# Designing a minibinder for a BlaI family regulator

Our starting design is a minibinder of 91 residues, and its target is a BlaI family transcriptional regulator from an Oscillospiraceae bacterium.

Target sequence: MKQVKISDAELVLMERIWAKEGIRAAQLVQLEKEEMGWSRNTTYTLLTRMVEKGIIRRDEPGFCCTALISKEQVRAGQTHTLIEKLYEGSRQMFLASFLKSEKISAKELEEIRRMIEEDEK

Starting design: SEEEEILKALIEYYKNGLIETEEEAAVVLAELNGLDPAKFFKMLAALEGEEDEDDEDSISEDELSEEQKALVRSIRSLAQRNYSFIKRLLQ

Computed backbone of the complex, before any changes:
Amino acid sequence: MKQVKISDAELVLMERIWAKEGIRAAQLVQLEKEEMGWSRNTTYTLLTRMVEKGIIRRDEPGFCCTALISKEQVRAGQTHTLIEKLYEGSRQMFLASFLKSEKISAKELEEIRRMIEEDEK
Amino acid sequence: SEEEEILKALIEYYKNGLIETEEEAAVVLAELNGLDPAKFFKMLAALEGEEDEDDEDSISEDELSEEQKALVRSIRSLAQRNYSFIKRLLQ
């Protein structure tokens, strides 16, 4: 799976677009004005840059937004960055720290193990 | 006429739910005039003196030609008039 890195601001918009494919830019403007306090033009600037980067497609009429990257691709990219910055690139250190701090049960670990083994088949 | 074609398109878009607000009408009108909606709103902010300090790509009024100013004002006016008219007509 190809990893994709995006900014926090881009992620705010991507969450909306993943939730409603074809969402209109005017709808995003209103949502982010209410939620983040962003001006109309800040939102349009971000959307325009996201189209140029190839992470969304816009369609006429109505400036309709479609995601070109998956939530999984972004999660993989963000996780990779976190591991590099905070755990010296060690996936083992990250996993150990995460499992310890989140108090993951033995039952949950076994469920995760089975999910991983199914994907490998 | 050109005005009749624009009005017919707006009525259809309103019926289909693509236009629910005046802003959405302005987006479609900008597209119909071959103007990027994102650029239209930056130009509009410049004309109205409401430039956004948070927008890194803002446009100042000095950067607009008289033709661009006229186009932006026309789209703004049409969005207001046509949206109001169509909304009353279809209620």

The binder's second helix and the loop before it face the target's R24, A26 and R40, and its E60 to F63 turn. The binder's third helix lies against target R40, N41, Y44 and T45, and an acidic loop beyond it reaches toward target S39, T42 and R49.

All structures here are computed, and each outcome reflects a model's rating of the interface, with nothing measured. Every round makes replacements in the best design so far, which we call the incumbent.

## The acidic loops and the third helix

Round 1 makes two replacements, E20D and D52K. The binder's E20 forms a salt bridge with target R24, and its D52 hydrogen-bonds to target S39 and T42. The pair comes out behind in the prediction. D20 keeps the bridge, but K52 finds no lasting partner, and hydrogen bonds from binder F41, K42 and D55 disappear. The charge reversal is the likelier culprit, though neither change is tested alone.

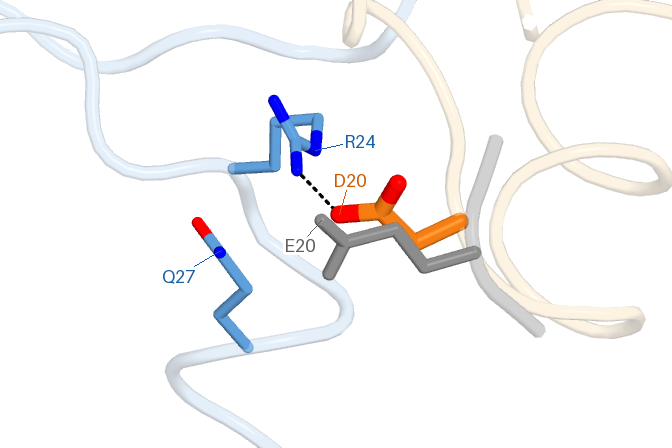
E20D beside target R24 and Q27, with the old side chain in gray, the new one in orange and target residues in blue. Dashes in these pictures mark polar contacts in a single prediction; the text goes by what most predictions agree on, which may be fewer bonds.

Round 2 combines D55Y and D57G. Binder D55 rests against target N41 and hydrogen-bonds to T45, while D57 touches target T45 and pairs with R49. Predicted binding is weaker. The tyrosine lies against target T42 and T45, and the glycine makes no steady contact. Binder E23 gains a hydrogen bond to target Y44, but F41, K42 and D52 each lose one. The new contacts apparently cannot make up for the polar ones lost.

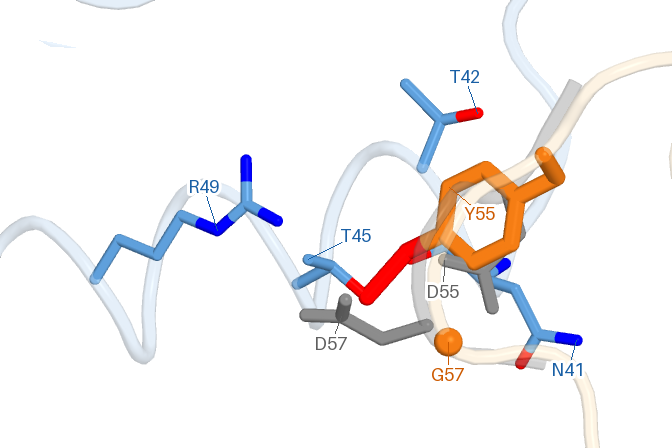
D55Y and D57G with target N41, T42, T45 and R49.

Round 3 tries F41Q. The binder's phenylalanine lies against target R40 and Y44, and its backbone hydrogen-bonds to target N41. This replacement is predicted to be very damaging, and the model can no longer place the binder reliably. A flexible, polar glutamine probably cannot stand in for the ring's broad nonpolar face.

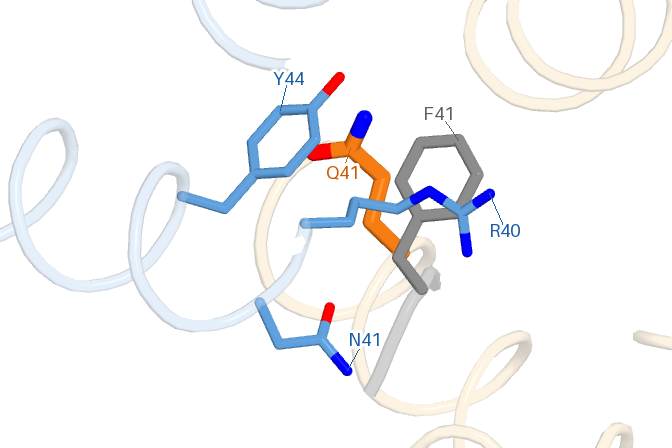
F41Q, laid onto the incumbent's pose, with target R40, N41 and Y44.

In round 4 we have K42E and D52N. Binder K42 hydrogen-bonds to target T45, and D52 to target S39 and T42. Predicted affinity is lower. E42 only grazes target N41, and N52 just brushes S39 and N41. Binder E23 gains a hydrogen bond to target Y44, but F41 loses its backbone bond, and E56 and D57 let go of target R49. The acidic loop seems to have loosened.

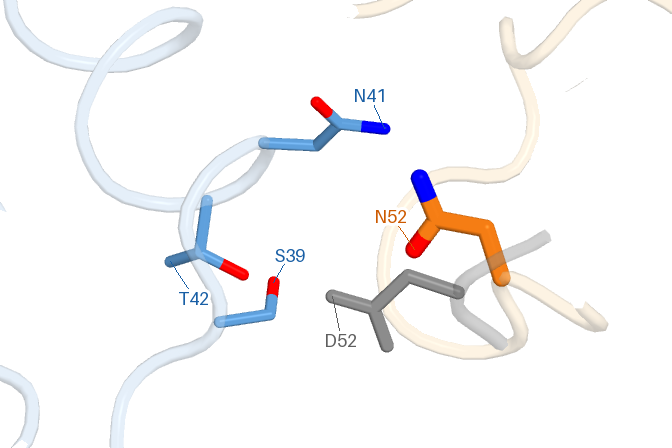
D52N with target S39, N41 and T42.

Round 5 takes K42E alone, again replacing the lysine that bonds to target T45. It comes out behind the incumbent in the prediction. The glutamate hardly reaches target N41, and binder F41, D52 and D55 lose hydrogen bonds. So K42E suffices for a setback, perhaps because the lysine helps to steady the acidic loop, which a glutamate would repel.

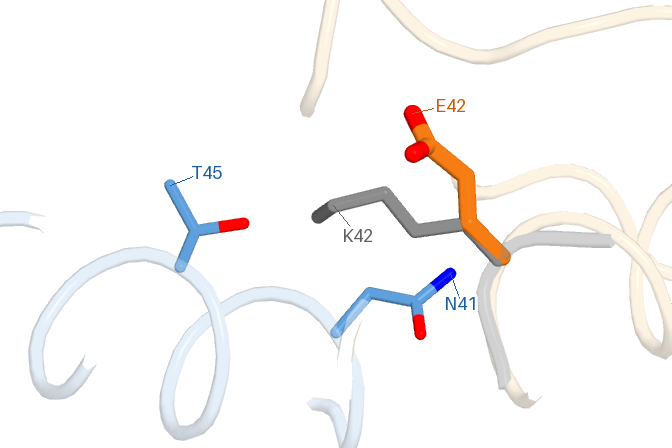
K42E with target N41 and T45.

## The second helix and the target's turn

Round 6 pairs E23G with E31F. Binder E23 touches target A26 and forms a salt bridge with R40. Binder E31 lies against target E60 and P61, despite sharing E60's charge, and hydrogen-bonds to the backbone of G62 and F63. Predicted binding is much weaker, and no dependable arrangement of the complex emerges. Either change could be responsible, since glycine cannot form the bridge and phenylalanine cannot make those hydrogen bonds.

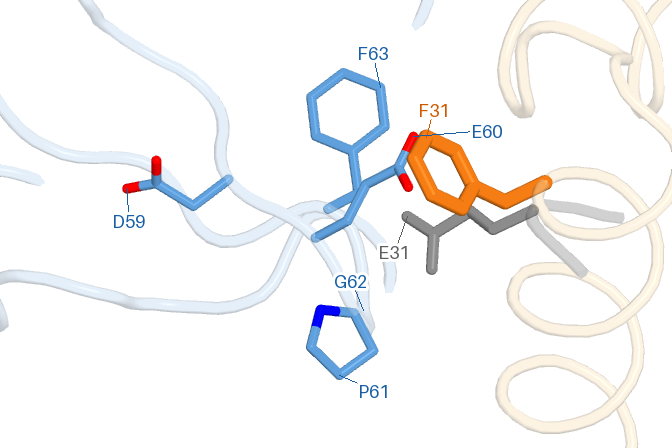
E31F, superimposed on the incumbent's pose, with target D59 through F63.

Round 7 puts E31F together with L18N. Binder L18 leans on target R24 and P61 and bonds to R24 through its backbone, while E31 holds the target's turn. This variant falls far behind in the prediction, with its placement uncertain. Both phenylalanine variants have now fared badly, which casts suspicion on E31F without isolating it.

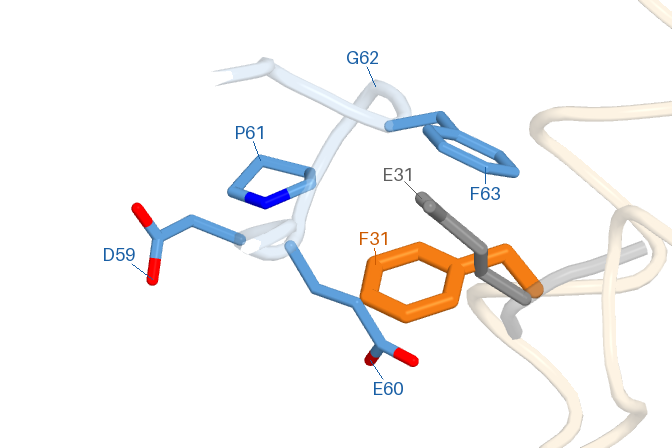
E31F, overlaid on the incumbent's pose, beside target D59 through F63.

Round 8 is E31D, shortening the acid that bonds to the backbone of target G62 and F63. The change is predicted to be damaging. D31 keeps the bond to G62 and stays near the like-charged E60, but loses F63 and P61, although binder V28 now touches P61. Glutamate's extra carbon probably supplies the reach to engage the turn fully.

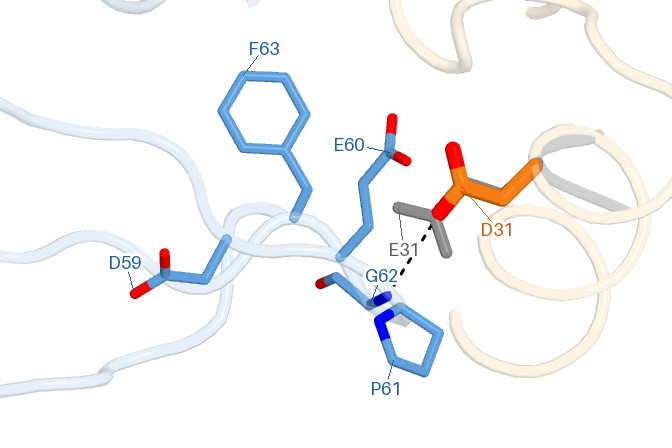
E31D with target D59 through F63.

Round 9 applies the same shortening elsewhere, with E23D. The binder's glutamate here touches target A26 and pairs with R40. This design comes out ahead in the prediction and becomes the incumbent, so D23 is carried forward. The aspartate keeps the salt bridge and gives up the A26 contact. The contacts alone do not explain the gain, though a shorter side chain may lose less freedom on forming the bridge.

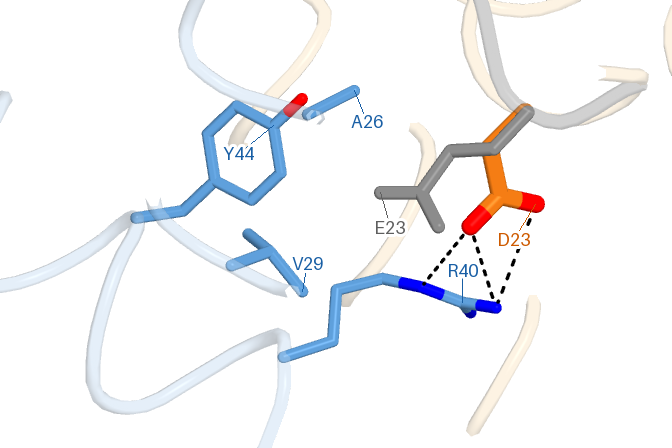
E23D with target A26, V29, R40 and Y44.

## Around target R24, R40 and Y44

Round 10 brings L18V and F41Y. Binder L18 contacts target R24 and P61, and F41 sits against target R40 and Y44. Predicted affinity is far lower. V18 retains P61 and the backbone bond to R24, but no longer nestles against that arginine. Y41 keeps the ring's neighbors while losing the backbone bond to target N41. Valine may be too short, or the hydroxyl awkward to accommodate, and we cannot separate the two.

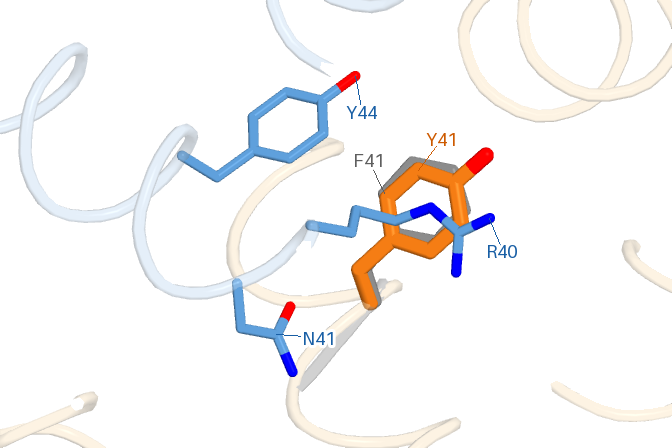
F41Y with target R40, N41 and Y44.

In round 11, E20L replaces a binder glutamate that forms a salt bridge with target R24. Predicted binding is much weaker, and the model is unsure where the binder belongs. Leucine is similar in size but uncharged, which suggests that this position needs its charge to hold the arginine.

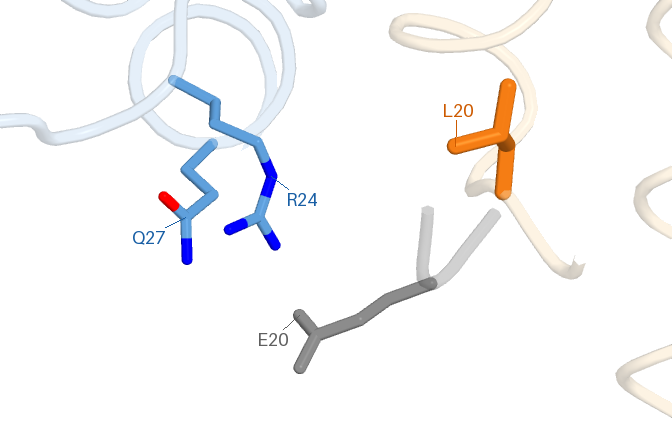
E20L, laid onto the incumbent's pose, with target R24 and Q27.

Round 12 tests D23N, at the binder aspartate paired with target R40. The prediction puts it far behind, without a trustworthy binding arrangement. Asparagine has nearly the same shape and can still hydrogen-bond, so the missing negative charge is the likely reason.

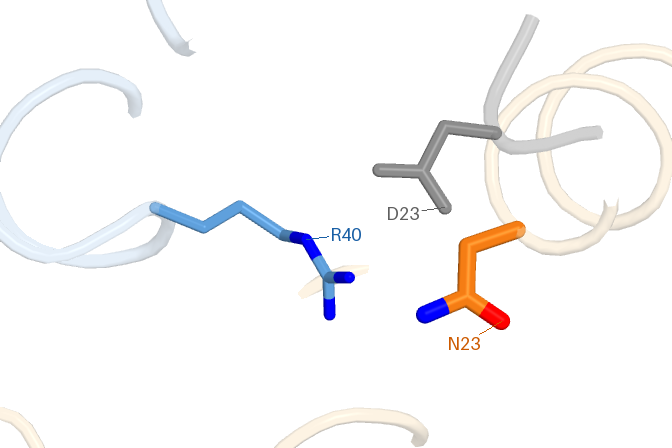
D23N, superimposed on the incumbent's pose, with target R40.

Round 13 makes A38Y, where the binder's small alanine sits against target Y44. It is predicted to be highly damaging. The tyrosine touches more of the target, reaching T45 and T48 as well as Y44, yet binder F41 loses its backbone bond to target N41. The added bulk may push the third helix out of position, so more contact need not mean a better fit.

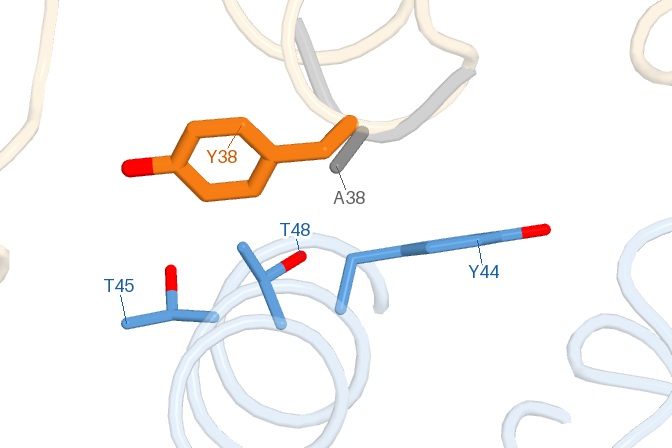
A38Y with target Y44, T45 and T48.

Round 14 returns to the binder's partner for target R40, with D23W. Predicted affinity drops steeply, and the binder has no well-defined position. Tryptophan can stack against arginine in other settings, but here, as with asparagine, losing the salt bridge seems too costly.

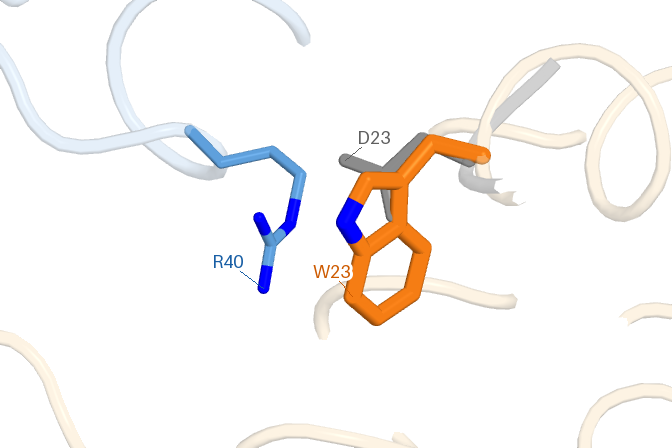
D23W with target R40.

Round 15 changes two neighbors, G17Y and L18D. Both original binder residues hydrogen-bond to target R24 through their backbones, and the leucine also touches R24 and P61. The variant comes out far behind in the prediction, and the model cannot settle on a complex. Glycine may permit a loop shape that tyrosine resists, and aspartate removes a nonpolar contact, so either could be at fault.

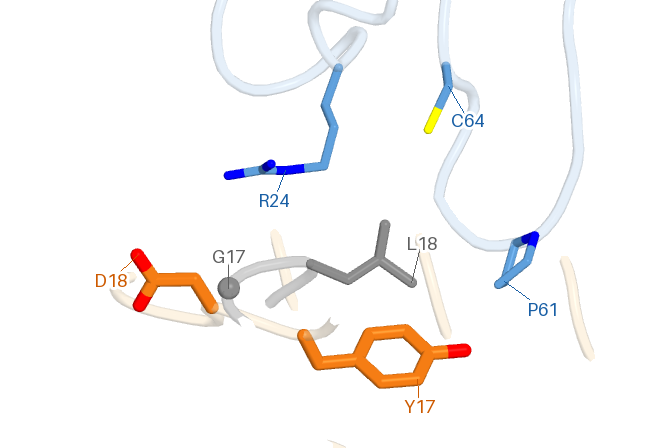
G17Y and L18D, overlaid on the incumbent's pose, with target R24, P61 and C64.

## The faces of the second and third helices

Round 16 tries E31L alone. The binder's glutamate bonds to the backbone of the target's turn while sitting near target E60. Predicted binding is far weaker, with no reliable placement. Leucine would remove any repulsion from E60, but it cannot accept hydrogen bonds. Together with the aspartate and phenylalanine variants, this suggests that those bonds outweigh the nearby like charge.

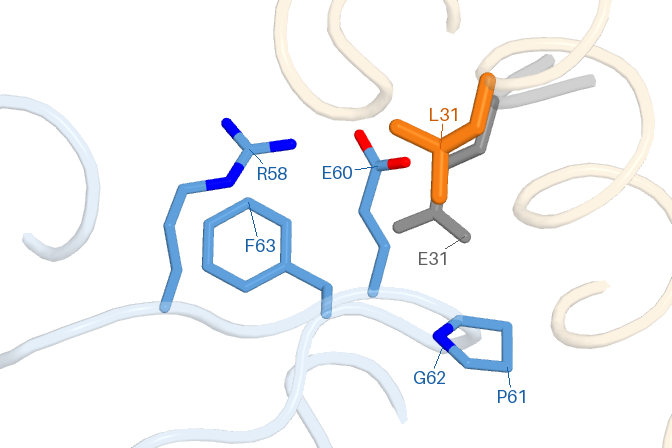
E31L, laid onto the incumbent's pose, with target R58 and E60 through F63.

In round 17, F41L replaces the binder's ring against target R40 and Y44. The replacement is predicted to be very damaging, and the docking becomes uncertain. Since leucine fares badly just as glutamine does, nonpolar character alone seems insufficient. The site probably favors phenylalanine's size and flat shape.

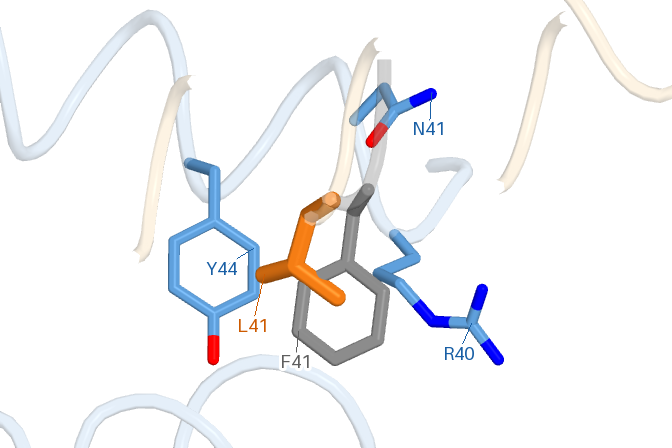
F41L, superimposed on the incumbent's pose, with target R40, N41 and Y44.

Round 18 combines E24D and V28I. Binder E24 touches target R24 and A26 and forms a salt bridge with R24, while V28 only skims target P61 and G62. The pair is predicted to be advantageous, and both replacements enter the incumbent. D24 keeps its hold on the arginine and leaves A26, I28 still only skims the turn, and binder E20 now rests against target R24 as well as pairing with it. The acids may fit more snugly around that arginine, but neither replacement can take the credit alone.

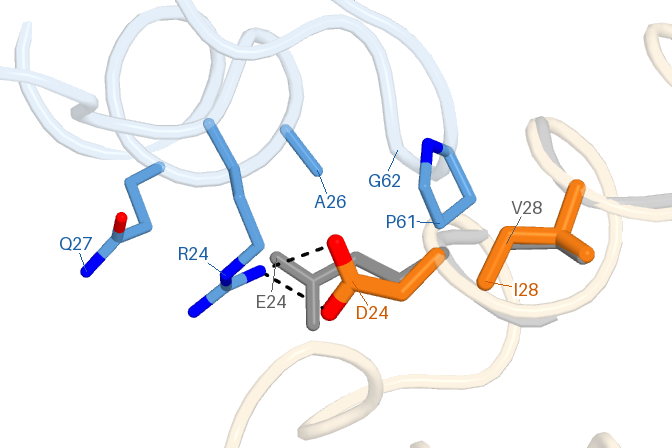
E24D and V28I with target R24, A26, Q27, P61 and G62.

## What this target wants

The best design overall carries E23D, E24D and V28I. It comes out far ahead of the start in the prediction, and its interface is modelled with confidence.

Final design: SEEEEILKALIEYYKNGLIETEDDAAVILAELNGLDPAKFFKMLAALEGEEDEDDEDSISEDELSEEQKALVRSIRSLAQRNYSFIKRLLQ

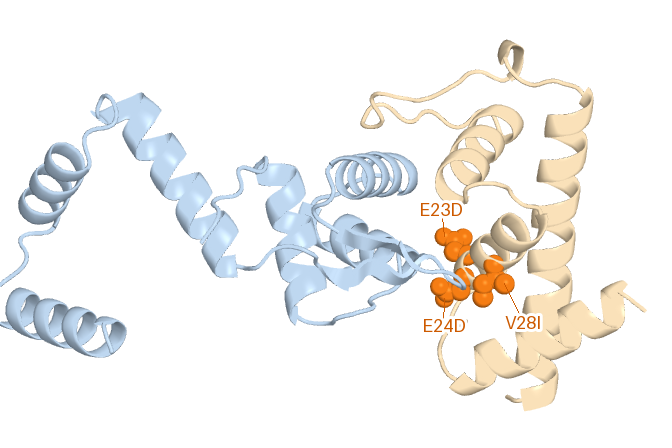
The final complex, with the target in pale blue, the binder in pale orange and side chains that differ from the start as orange spheres.

The predictions favor acids facing the target's arginines. Binder position 23 does best with aspartate against target R40. Acids at binder positions 20 and 24 hold target R24, supported by the backbone of G17 and the side chain of L18. Aspartate at 24 and isoleucine at 28 are favored as a pair.

At binder position 31, the preference is for glutamate, long enough to bond to the backbone of target G62 and F63. Against target Y44, the predictions favor phenylalanine at binder position 41 and a small alanine at 38. They also favor keeping binder K42 for target T45, and the acidic loop from D52 to D57 for target S39, T45 and R49, although that loop is only tested through paired replacements.

The changes to avoid, on these predictions, are removing the charge at binder position 20 or 23, reversing it at 42, shortening E31 or making it nonpolar, giving up the ring at 41, and crowding position 38.